The target, diphthamide biosynthesis protein 3 from Neurospora crassa: MSDEEYSIYDEVEIEDMTYDPALQTYSYPCPCGDKFEIALADLQDGQDIAVCPSCSLMVRVIFEVDNLPKAPDAAASIAVSA

The starting binder, an antibody Fv: VH: QVQLQESGPGLVKPSETLSLTCTVSGFSINDGFWHWVRQAPGKGLEWLGVIFLEIYVNYNTPFTSRLTISVDTSKNQFSLKLSSVTAADTAVYYCARSEKTWFDHWGQGTLVTVSS VL: EIVLTQSPDFQSVTPKEKVTITCRASQSVSKWLHWYQQKPDQSPKLLIKHATELVSGIPSRFSGSGSGTDFTLTINSLEAEDAATYYCQQNYSSPYTFGQGTKLEIK

The predicted pose of the binder on its target:
Amino acid sequence: MSDEEYSIYDEVEIEDMTYDPALQTYSYPCPCGDKFEIALADLQDGQDIAVCPSCSLMVRVIFEVDNLPKAPDAAASIAVSA
Amino acid sequence: QVQLQESGPGLVKPSETLSLTCTVSGFSINDGFWHWVRQAPGKGLEWLGVIFLEIYVNYNTPFTSRLTISVDTSKNQFSLKLSSVTAADTAVYYCARSEKTWFDHWGQGTLVTVSS
Amino acid sequence: EIVLTQSPDFQSVTPKEKVTITCRASQSVSKWLHWYQQKPDQSPKLLIKHATELVSGIPSRFSGSGSGTDFTLTINSLEAEDAATYYCQQNYSSPYTFGQGTKLEIK
Repeated sequence: MSDEEYSIYDEVEIEDMTYDPALQTYSYPCPCGDKFEIALADLQDGQDIAVCPSCSLMVRVIFEVDNLPKAPDAAASIAVSA
Repeated sequence: QVQLQESGPGLVKPSETLSLTCTVSGFSINDGFWHWVRQAPGKGLEWLGVIFLEIYVNYNTPFTSRLTISVDTSKNQFSLKLSSVTAADTAVYYCARSEKTWFDHWGQGTLVTVSS
Repeated sequence: EIVLTQSPDFQSVTPKEKVTITCRASQSVSKWLHWYQQKPDQSPKLLIKHATELVSGIPSRFSGSGSGTDFTLTINSLEAEDAATYYCQQNYSSPYTFGQGTKLEIK
């Protein structure tokens, strides 16, 4: 019922986030100047909390799992720099 | 209703420290991100930095060595100190709040003149 | 740092004309661009948020468009009270930056 009642700063629609296909990561501007981040794999796994690495604020991402990108588009964008 | 009010000396001598305080009323300083923005006479707006709670600050790059932003939660205030000022630091200084991705509240601004 | 370049720097306009102000970002800011109006001796006032969203209480003659790097503020049928300086501002990436401003005057 209320098992995930962490201090959520805001809820954001996934359509308002920026997706980086190379990193397979969604991001959203944080008011602190950094970005909230969540990996596609975590969203696919049912996680919905994006965290700002600088100020530790958390937002809940509003999304439908069936609408997430499929692997072929993400694979085409894989960077080799690692 | 939220109100922001800048206060501090309007005249500062070159090489000294400019010090301003923003008093926040109608809202807790713990709710939001608190910014300083300045505007030189006849010029545009320049973001100086942001503070969140007492734990996170982010300064615009040219100011990282001279600027300190701090919070006094017991007085519901946040402050700016800018060291080693020159005439180029003469400006109207605004405090501002953001909760989301824009500045939703501004102080009325206070002119600070750097002169001998 | 993301530089916002506005055009024009200054424009003298006749009431009821359409005015277009542009803002170009040096790199994509997605939709995280906002427009402010500032009248002499006043604080900036938010007009448009997220590139296109008109703020409640702002007259419908104001509109915004664009995303990524190219943004436009439009005033359809200028009123005398619209004489002011207009700024775009991005908060996509720190440091937050403003355009240099566009001053509108009434002929």

The site centred on a target loop carrying Pro31 and Cys32, with Tyr9, Tyr28, Pro29, Gly33, Cys55 and Leu57 around it. Two target acids, Asp10 and Asp16, formed salt bridges with the antibody's heavy Lys100 and light Lys31.

Antibody residues are marked heavy or light throughout, and unmarked ones belong to the target. Numbering is sequential along each chain. Every structure and effect described here was computed, not measured.

## Design 1: heavy 56, light 31

Versus the start, the design with tryptophan in place of heavy Tyr56 and tyrosine in place of light Lys31 was probably the weaker binder, as modelled. The tryptophan left Cys32 and Ser54 for Cys55, while the tyrosine replaced the Asp16 salt bridge with a hydrogen bond. Either trade could have been costly.

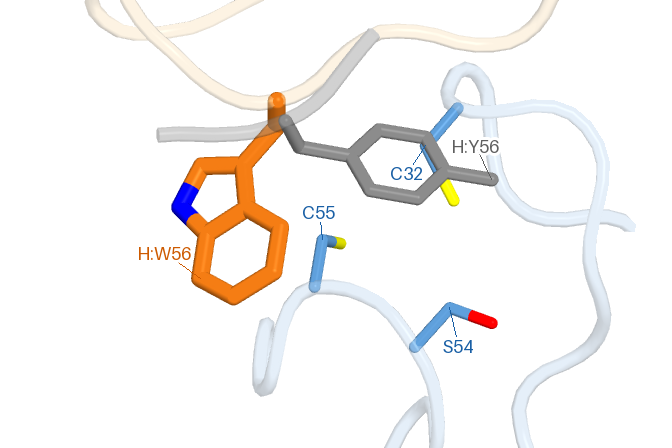
Tryptophan (orange) in place of heavy Tyr56 (gray), with target Cys32, Ser54 and Cys55 in blue. The close-ups each come from a single predicted structure, whose polar contacts are dashed; the text follows the consensus of the predictions, so the two can differ.

## Design 2: light 96

Histidine in place of light Tyr96 made for essentially unchanged predicted binding, and was not kept. The tyrosine had hydrogen-bonded to the backbone of Cys30, Pro31 and Gly33, which histidine hardly reached. Perhaps those bonds were worth little, or new contacts elsewhere, including heavy Val50 against Cys32, compensated.

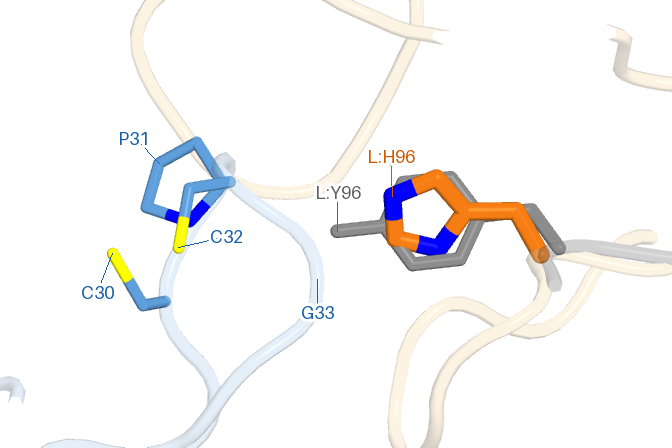
Histidine in place of light Tyr96, beside target Cys30 through Gly33.

## Design 3: heavy 55, light 96

Alanine in place of heavy Ile55 and lysine in place of light Tyr96 brought a probable loss in computed affinity. Heavy 55 had no lasting contact in either form. The lysine bonded only to the Pro31 backbone and no longer lay against Gly33, suggesting that a flexible, charged chain was a poor substitute for a ring.

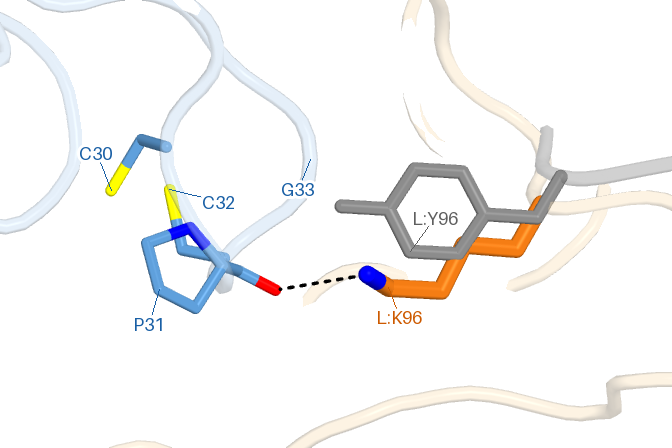
Lysine in place of light Tyr96, beside target Cys30 through Gly33.

## Design 4: heavy 33 and 98, light 32

Once it had glycine in place of heavy Phe33, phenylalanine in place of heavy Ser98 and phenylalanine in place of light Trp32, the antibody was expected to grip more loosely than the start. It could not be placed reliably on the target, so its new contacts were unknown. Losing the heavy Phe33 ring, which had covered Tyr9, Pro31, Cys32 and Leu57, was one plausible cause.

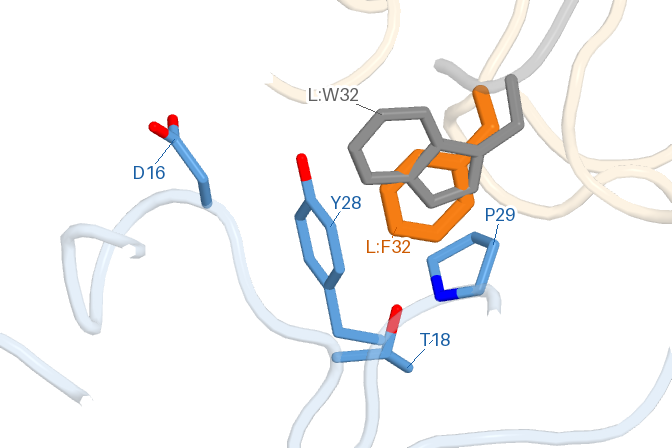
Phenylalanine in place of light Trp32, with target Asp16, Tyr28 and Pro29.

## Design 5: light 92 and 96

With leucine in place of light Tyr92 and lysine in place of light Tyr96, the modelled antibody held the target less firmly. Leucine rested against Lys35, but the backbone hydrogen bond to that residue disappeared. Lysine again gave up the Gly33 contact, so both changes may have contributed.

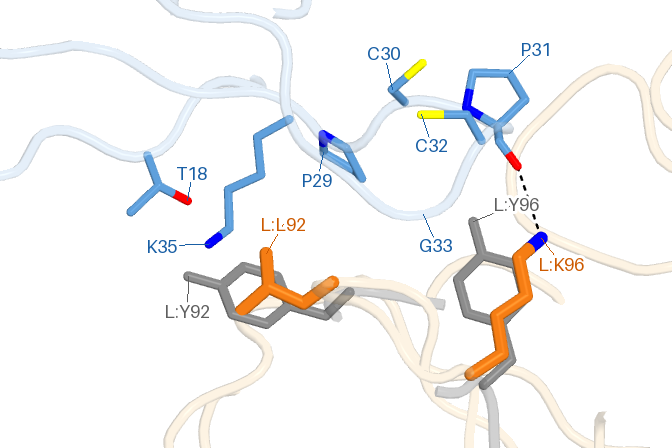
Leucine and lysine in place of light Tyr92 and Tyr96, near target Pro31, Gly33 and Lys35.

## Design 6: heavy 100, light 32 and 96

According to the prediction, the design with phenylalanine in place of each of heavy Lys100, light Trp32 and light Tyr96 bound far better than the start. It became the best design so far.

Heavy Phe100 lay against Asp10 without the salt bridge. Light Phe32 kept Tyr28 and Pro29 but released Asp16, and light Phe96 stayed on Gly33 without the tyrosine's hydrogen bonds. Light Tyr92 also gained a hydrogen bond to Thr18. Burying polar groups means stripping away their water, so plain rings may have been cheaper to bury, though no single change could take the credit.

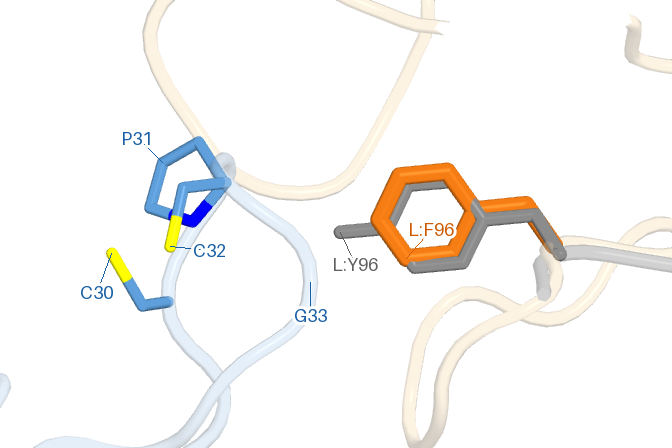
Phenylalanine in place of light Tyr96, beside target Cys30 through Gly33.

## Design 7: light 92

Versus the best design so far, the one with valine in place of light Tyr92 was predicted to be much the weaker binder. The backbone bond to Lys35 survived, but the Thr18 bond went, and light Phe96 came off Gly33. The tyrosine apparently both reached Thr18 and helped seat its own loop.

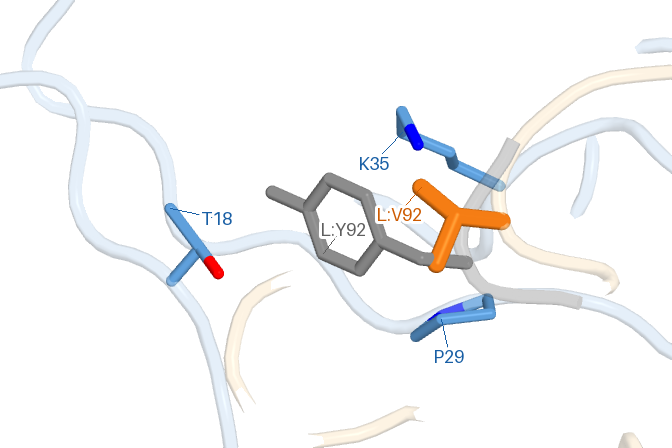
Valine in place of light Tyr92, near target Thr18, Pro29 and Lys35.

## Design 8: heavy 56 and 58

Leucine in place of heavy Tyr56 and serine in place of heavy Asn58 made for a worse predicted binder. Leucine preserved the contacts with Cys32, Ser54 and Cys55, whereas the shorter serine lost asparagine's hydrogen bond to the Cys32 backbone. That loss, along with light Tyr92's bond to Thr18, may explain the decline.

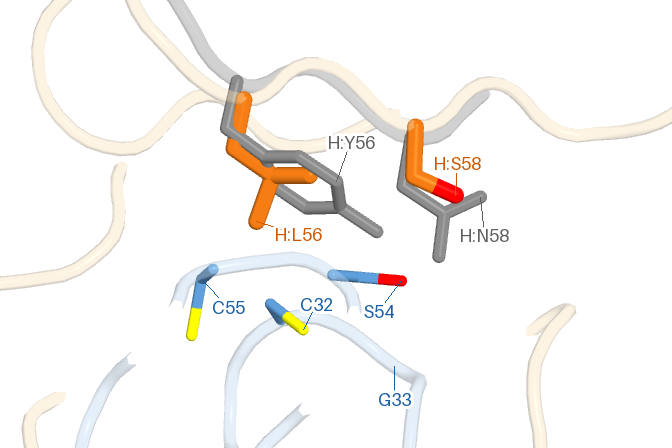
Leucine and serine in place of heavy Tyr56 and Asn58, near target Cys32, Ser54 and Cys55.

## Design 9: heavy 56 and 101

Histidine in place of heavy Tyr56 and tryptophan in place of heavy Thr101 brought a slight gain in computed affinity, and both were carried forward. Histidine kept Cys32 and Ser54 but not Cys55. Where threonine had met only Pro29, tryptophan spread over Tyr9, Tyr28, Pro29 and Pro31 and bonded to the Pro29 backbone. Contacts lost elsewhere, with Asp10 and Lys35, may have limited the benefit.

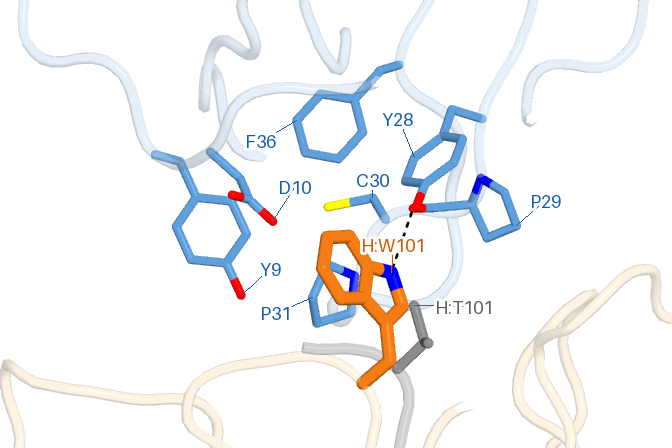
Tryptophan in place of heavy Thr101, among target Tyr9, Tyr28, Pro29 and Pro31.

## Design 10: heavy 56, 100 and 101

Once given tyrosine in place of heavy His56, glutamate in place of heavy Phe100 and valine in place of heavy Trp101, the antibody was expected to grip far more loosely. Tyrosine regained Cys55, while valine reached only Pro29 and Pro31. Glutamate abandoned Tyr9 and put a negative charge beside Asp10, making repulsion a likely contributor.

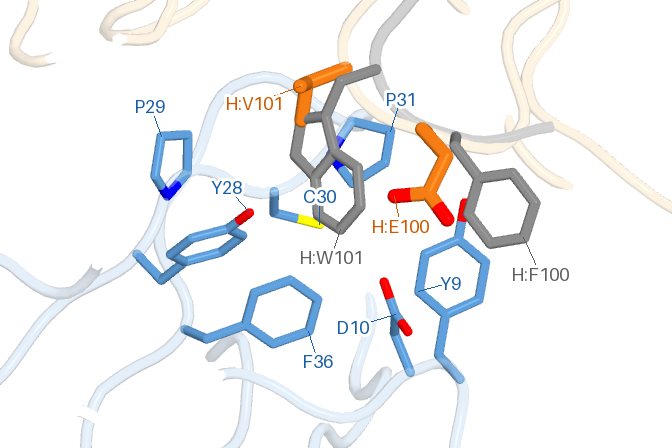
Glutamate and valine in place of heavy Phe100 and Trp101, near target Tyr9, Asp10, Pro29 and Pro31.

## Design 11: heavy 101 and 103

With threonine in place of heavy Trp101 and isoleucine in place of heavy Phe103, the modelled antibody held the target slightly more firmly, becoming the best design so far. Threonine only grazed Pro29 and Pro31, and heavy 103 had no stable target contact before or after. Heavy Phe100 did recover Asp10, and light Tyr92 its backbone bond to Lys35. The contacts did not fully explain the gain, but tryptophan's broad footprint appeared dispensable.

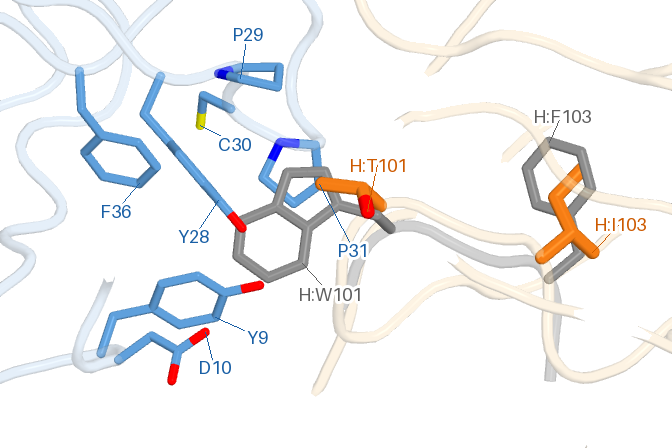
Threonine and isoleucine in place of heavy Trp101 and Phe103, with target Tyr9, Asp10, Pro29 and Pro31.

## Design 12: heavy 33, light 30

According to the prediction, the design with valine in place of heavy Phe33 and asparagine in place of light Ser30 bound worse than the best design so far. Asparagine found a hydrogen bond to Thr18, but valine retained only Pro31, losing Tyr9, Cys32 and Leu57. The antibody shifted on the target, as though the ring had been an anchor.

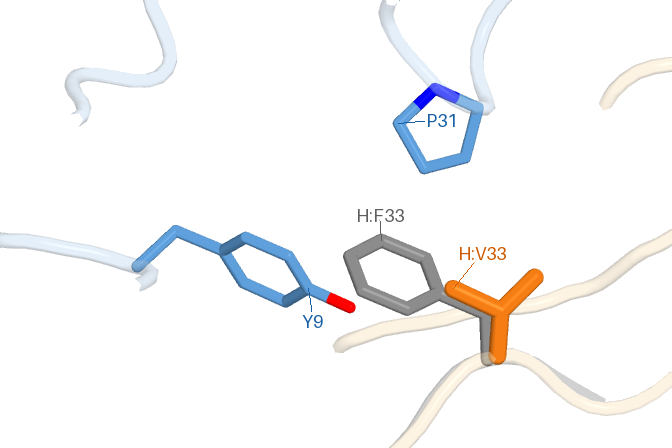
Valine in place of heavy Phe33, near target Tyr9 and Pro31, with the earlier binder overlaid on the new pose.

## Design 13: heavy 99, light 30

Versus the best design so far, the one with tryptophan in place of heavy Glu99 and asparagine in place of light Ser30 was predicted to bind about equally well. Neither change was kept. Asparagine bonded to the Asp16 backbone, and tryptophan leaned on Tyr9 while preserving the backbone bond to it. Heavy Phe33 lost Tyr9, however, so one contact may simply have replaced another.

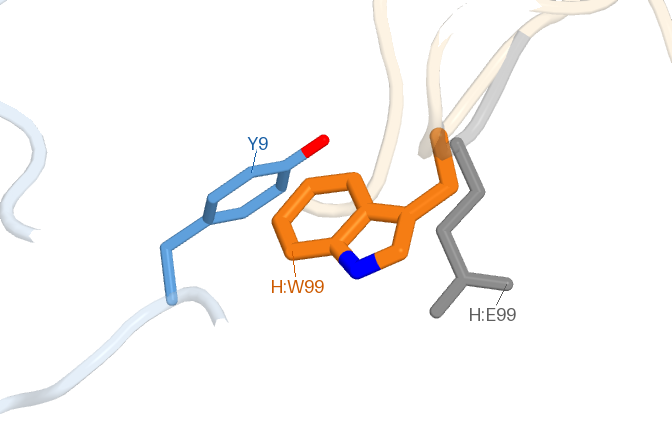
Tryptophan in place of heavy Glu99, beside target Tyr9.

## Design 14: heavy 56, light 32 and 96

Tyrosine in place of heavy His56, tryptophan in place of light Phe32 and arginine in place of light Phe96 made for a far worse predicted binder. The two restored rings kept their positions' contacts, with tyrosine adding Cys55 and a bond to the Cys32 backbone. Arginine, like lysine earlier, bonded to the Pro31 backbone and left Gly33. Suspicion fell on that change, although it was not tested alone.

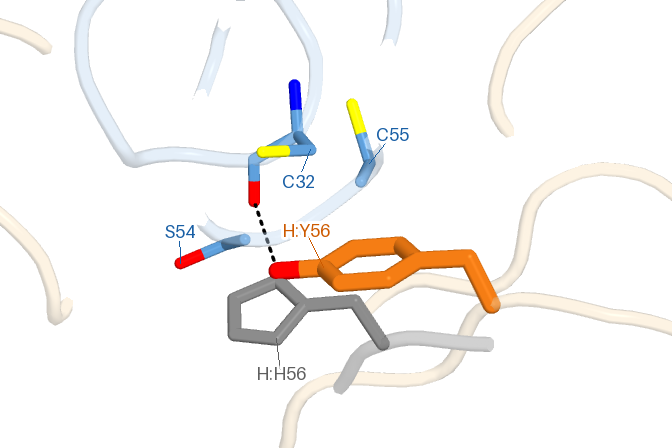
Tyrosine in place of heavy His56, near target Cys32, Ser54 and Cys55.

## Design 15: light 93

Tryptophan in place of light Ser93 brought a loss in computed affinity. Serine had only brushed Lys35, whereas tryptophan settled against it, and nothing was lost elsewhere. The contacts did not explain this result.

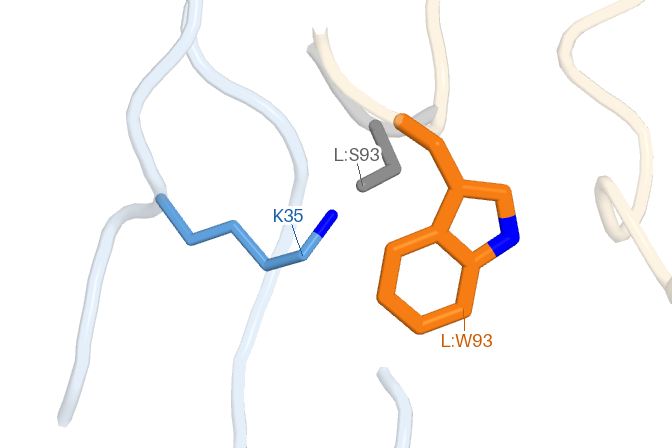
Tryptophan in place of light Ser93, beside target Lys35.

## Design 16: light 96

Once methionine stood in place of light Phe96, the antibody was expected to grip far more loosely than the best design so far. The Gly33 contact vanished, and heavy Phe33, Val50 and Phe52 lost their respective contacts with target Tyr9, Cys32 and Cys55. Hydrophobicity alone seemed insufficient here: a flat, rigid ring may have supported the neighbouring heavy chain too.

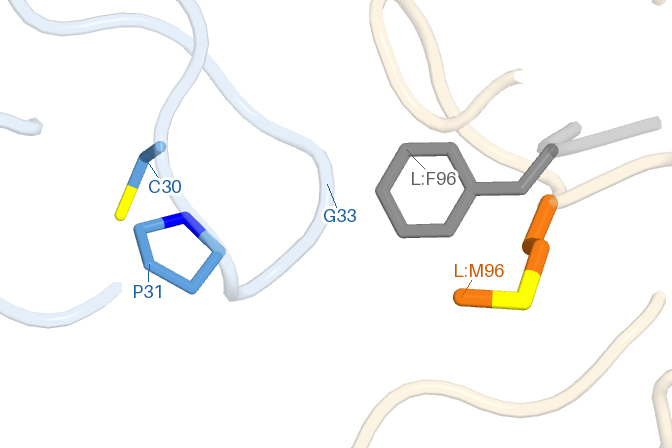
Methionine in place of light Phe96, near target Cys30, Pro31 and Gly33.

## Design 17: light 91

With methionine in place of light Asn91, the modelled antibody held the target slightly more firmly, and the change was kept. Asparagine had scarcely reached Pro29, while methionine rested on Pro31. Heavy Thr101 also closed onto both prolines, and heavy Asn58 onto Gly33. A nonpolar chain plausibly suited the proline's hydrocarbon ring better than an amide did.

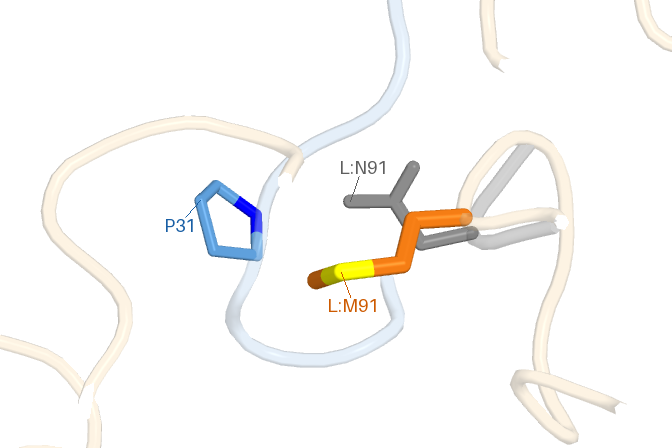
Methionine in place of light Asn91, beside target Pro31.

## What the target asked of a binder

Design 17 was the best overall, predicted to bind far better than the start and modelled with a confident interface. Its new residues were heavy His56, Phe100 and Ile103, and light Phe32, Met91 and Phe96.

Its sequence: VH: QVQLQESGPGLVKPSETLSLTCTVSGFSINDGFWHWVRQAPGKGLEWLGVIFLEIHVNYNTPFTSRLTISVDTSKNQFSLKLSSVTAADTAVYYCARSEFTWIDHWGQGTLVTVSS VL: EIVLTQSPDFQSVTPKEKVTITCRASQSVSKFLHWYQQKPDQSPKLLIKHATELVSGIPSRFSGSGSGTDFTLTINSLEAEDAATYYCQQMYSSPFTFGQGTKLEIK

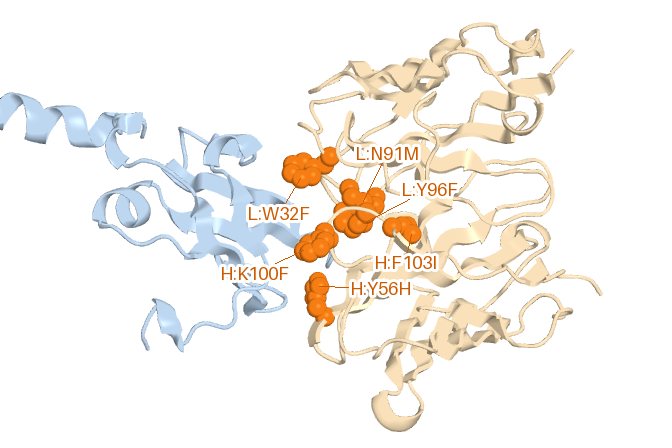
The final complex, with the target pale blue, the binder pale orange and the changed side chains as orange spheres.

The predictions favored a largely nonpolar, aromatic cradle around the target's Pro29 to Gly33 stretch. Single changes made the clearest case for a ring at light 96 against Gly33, tyrosine at light 92 reaching Thr18 and, more modestly, methionine at light 91 on Pro31.

Combined changes pointed to phenylalanine at heavy 33 across Tyr9, Pro31, Cys32 and Leu57, at heavy 100 against Tyr9 and Asp10, and at light 32 against Tyr28 and Pro29. Around them, heavy Phe52, His56 and Asn58 covered the target's Cys32, Gly33, Ser54 and Cys55, while light Lys31 kept its salt bridge to Asp16.

The predictions disfavored designs with lysine, arginine or methionine at light 96, an acid at heavy 100 beside Asp10, or smaller, nonaromatic residues at heavy 33 and light 92. Nor did they reward extra contact for its own sake: tryptophan hurt at light 93, brought no evident benefit at heavy 99 and could be given up at heavy 101.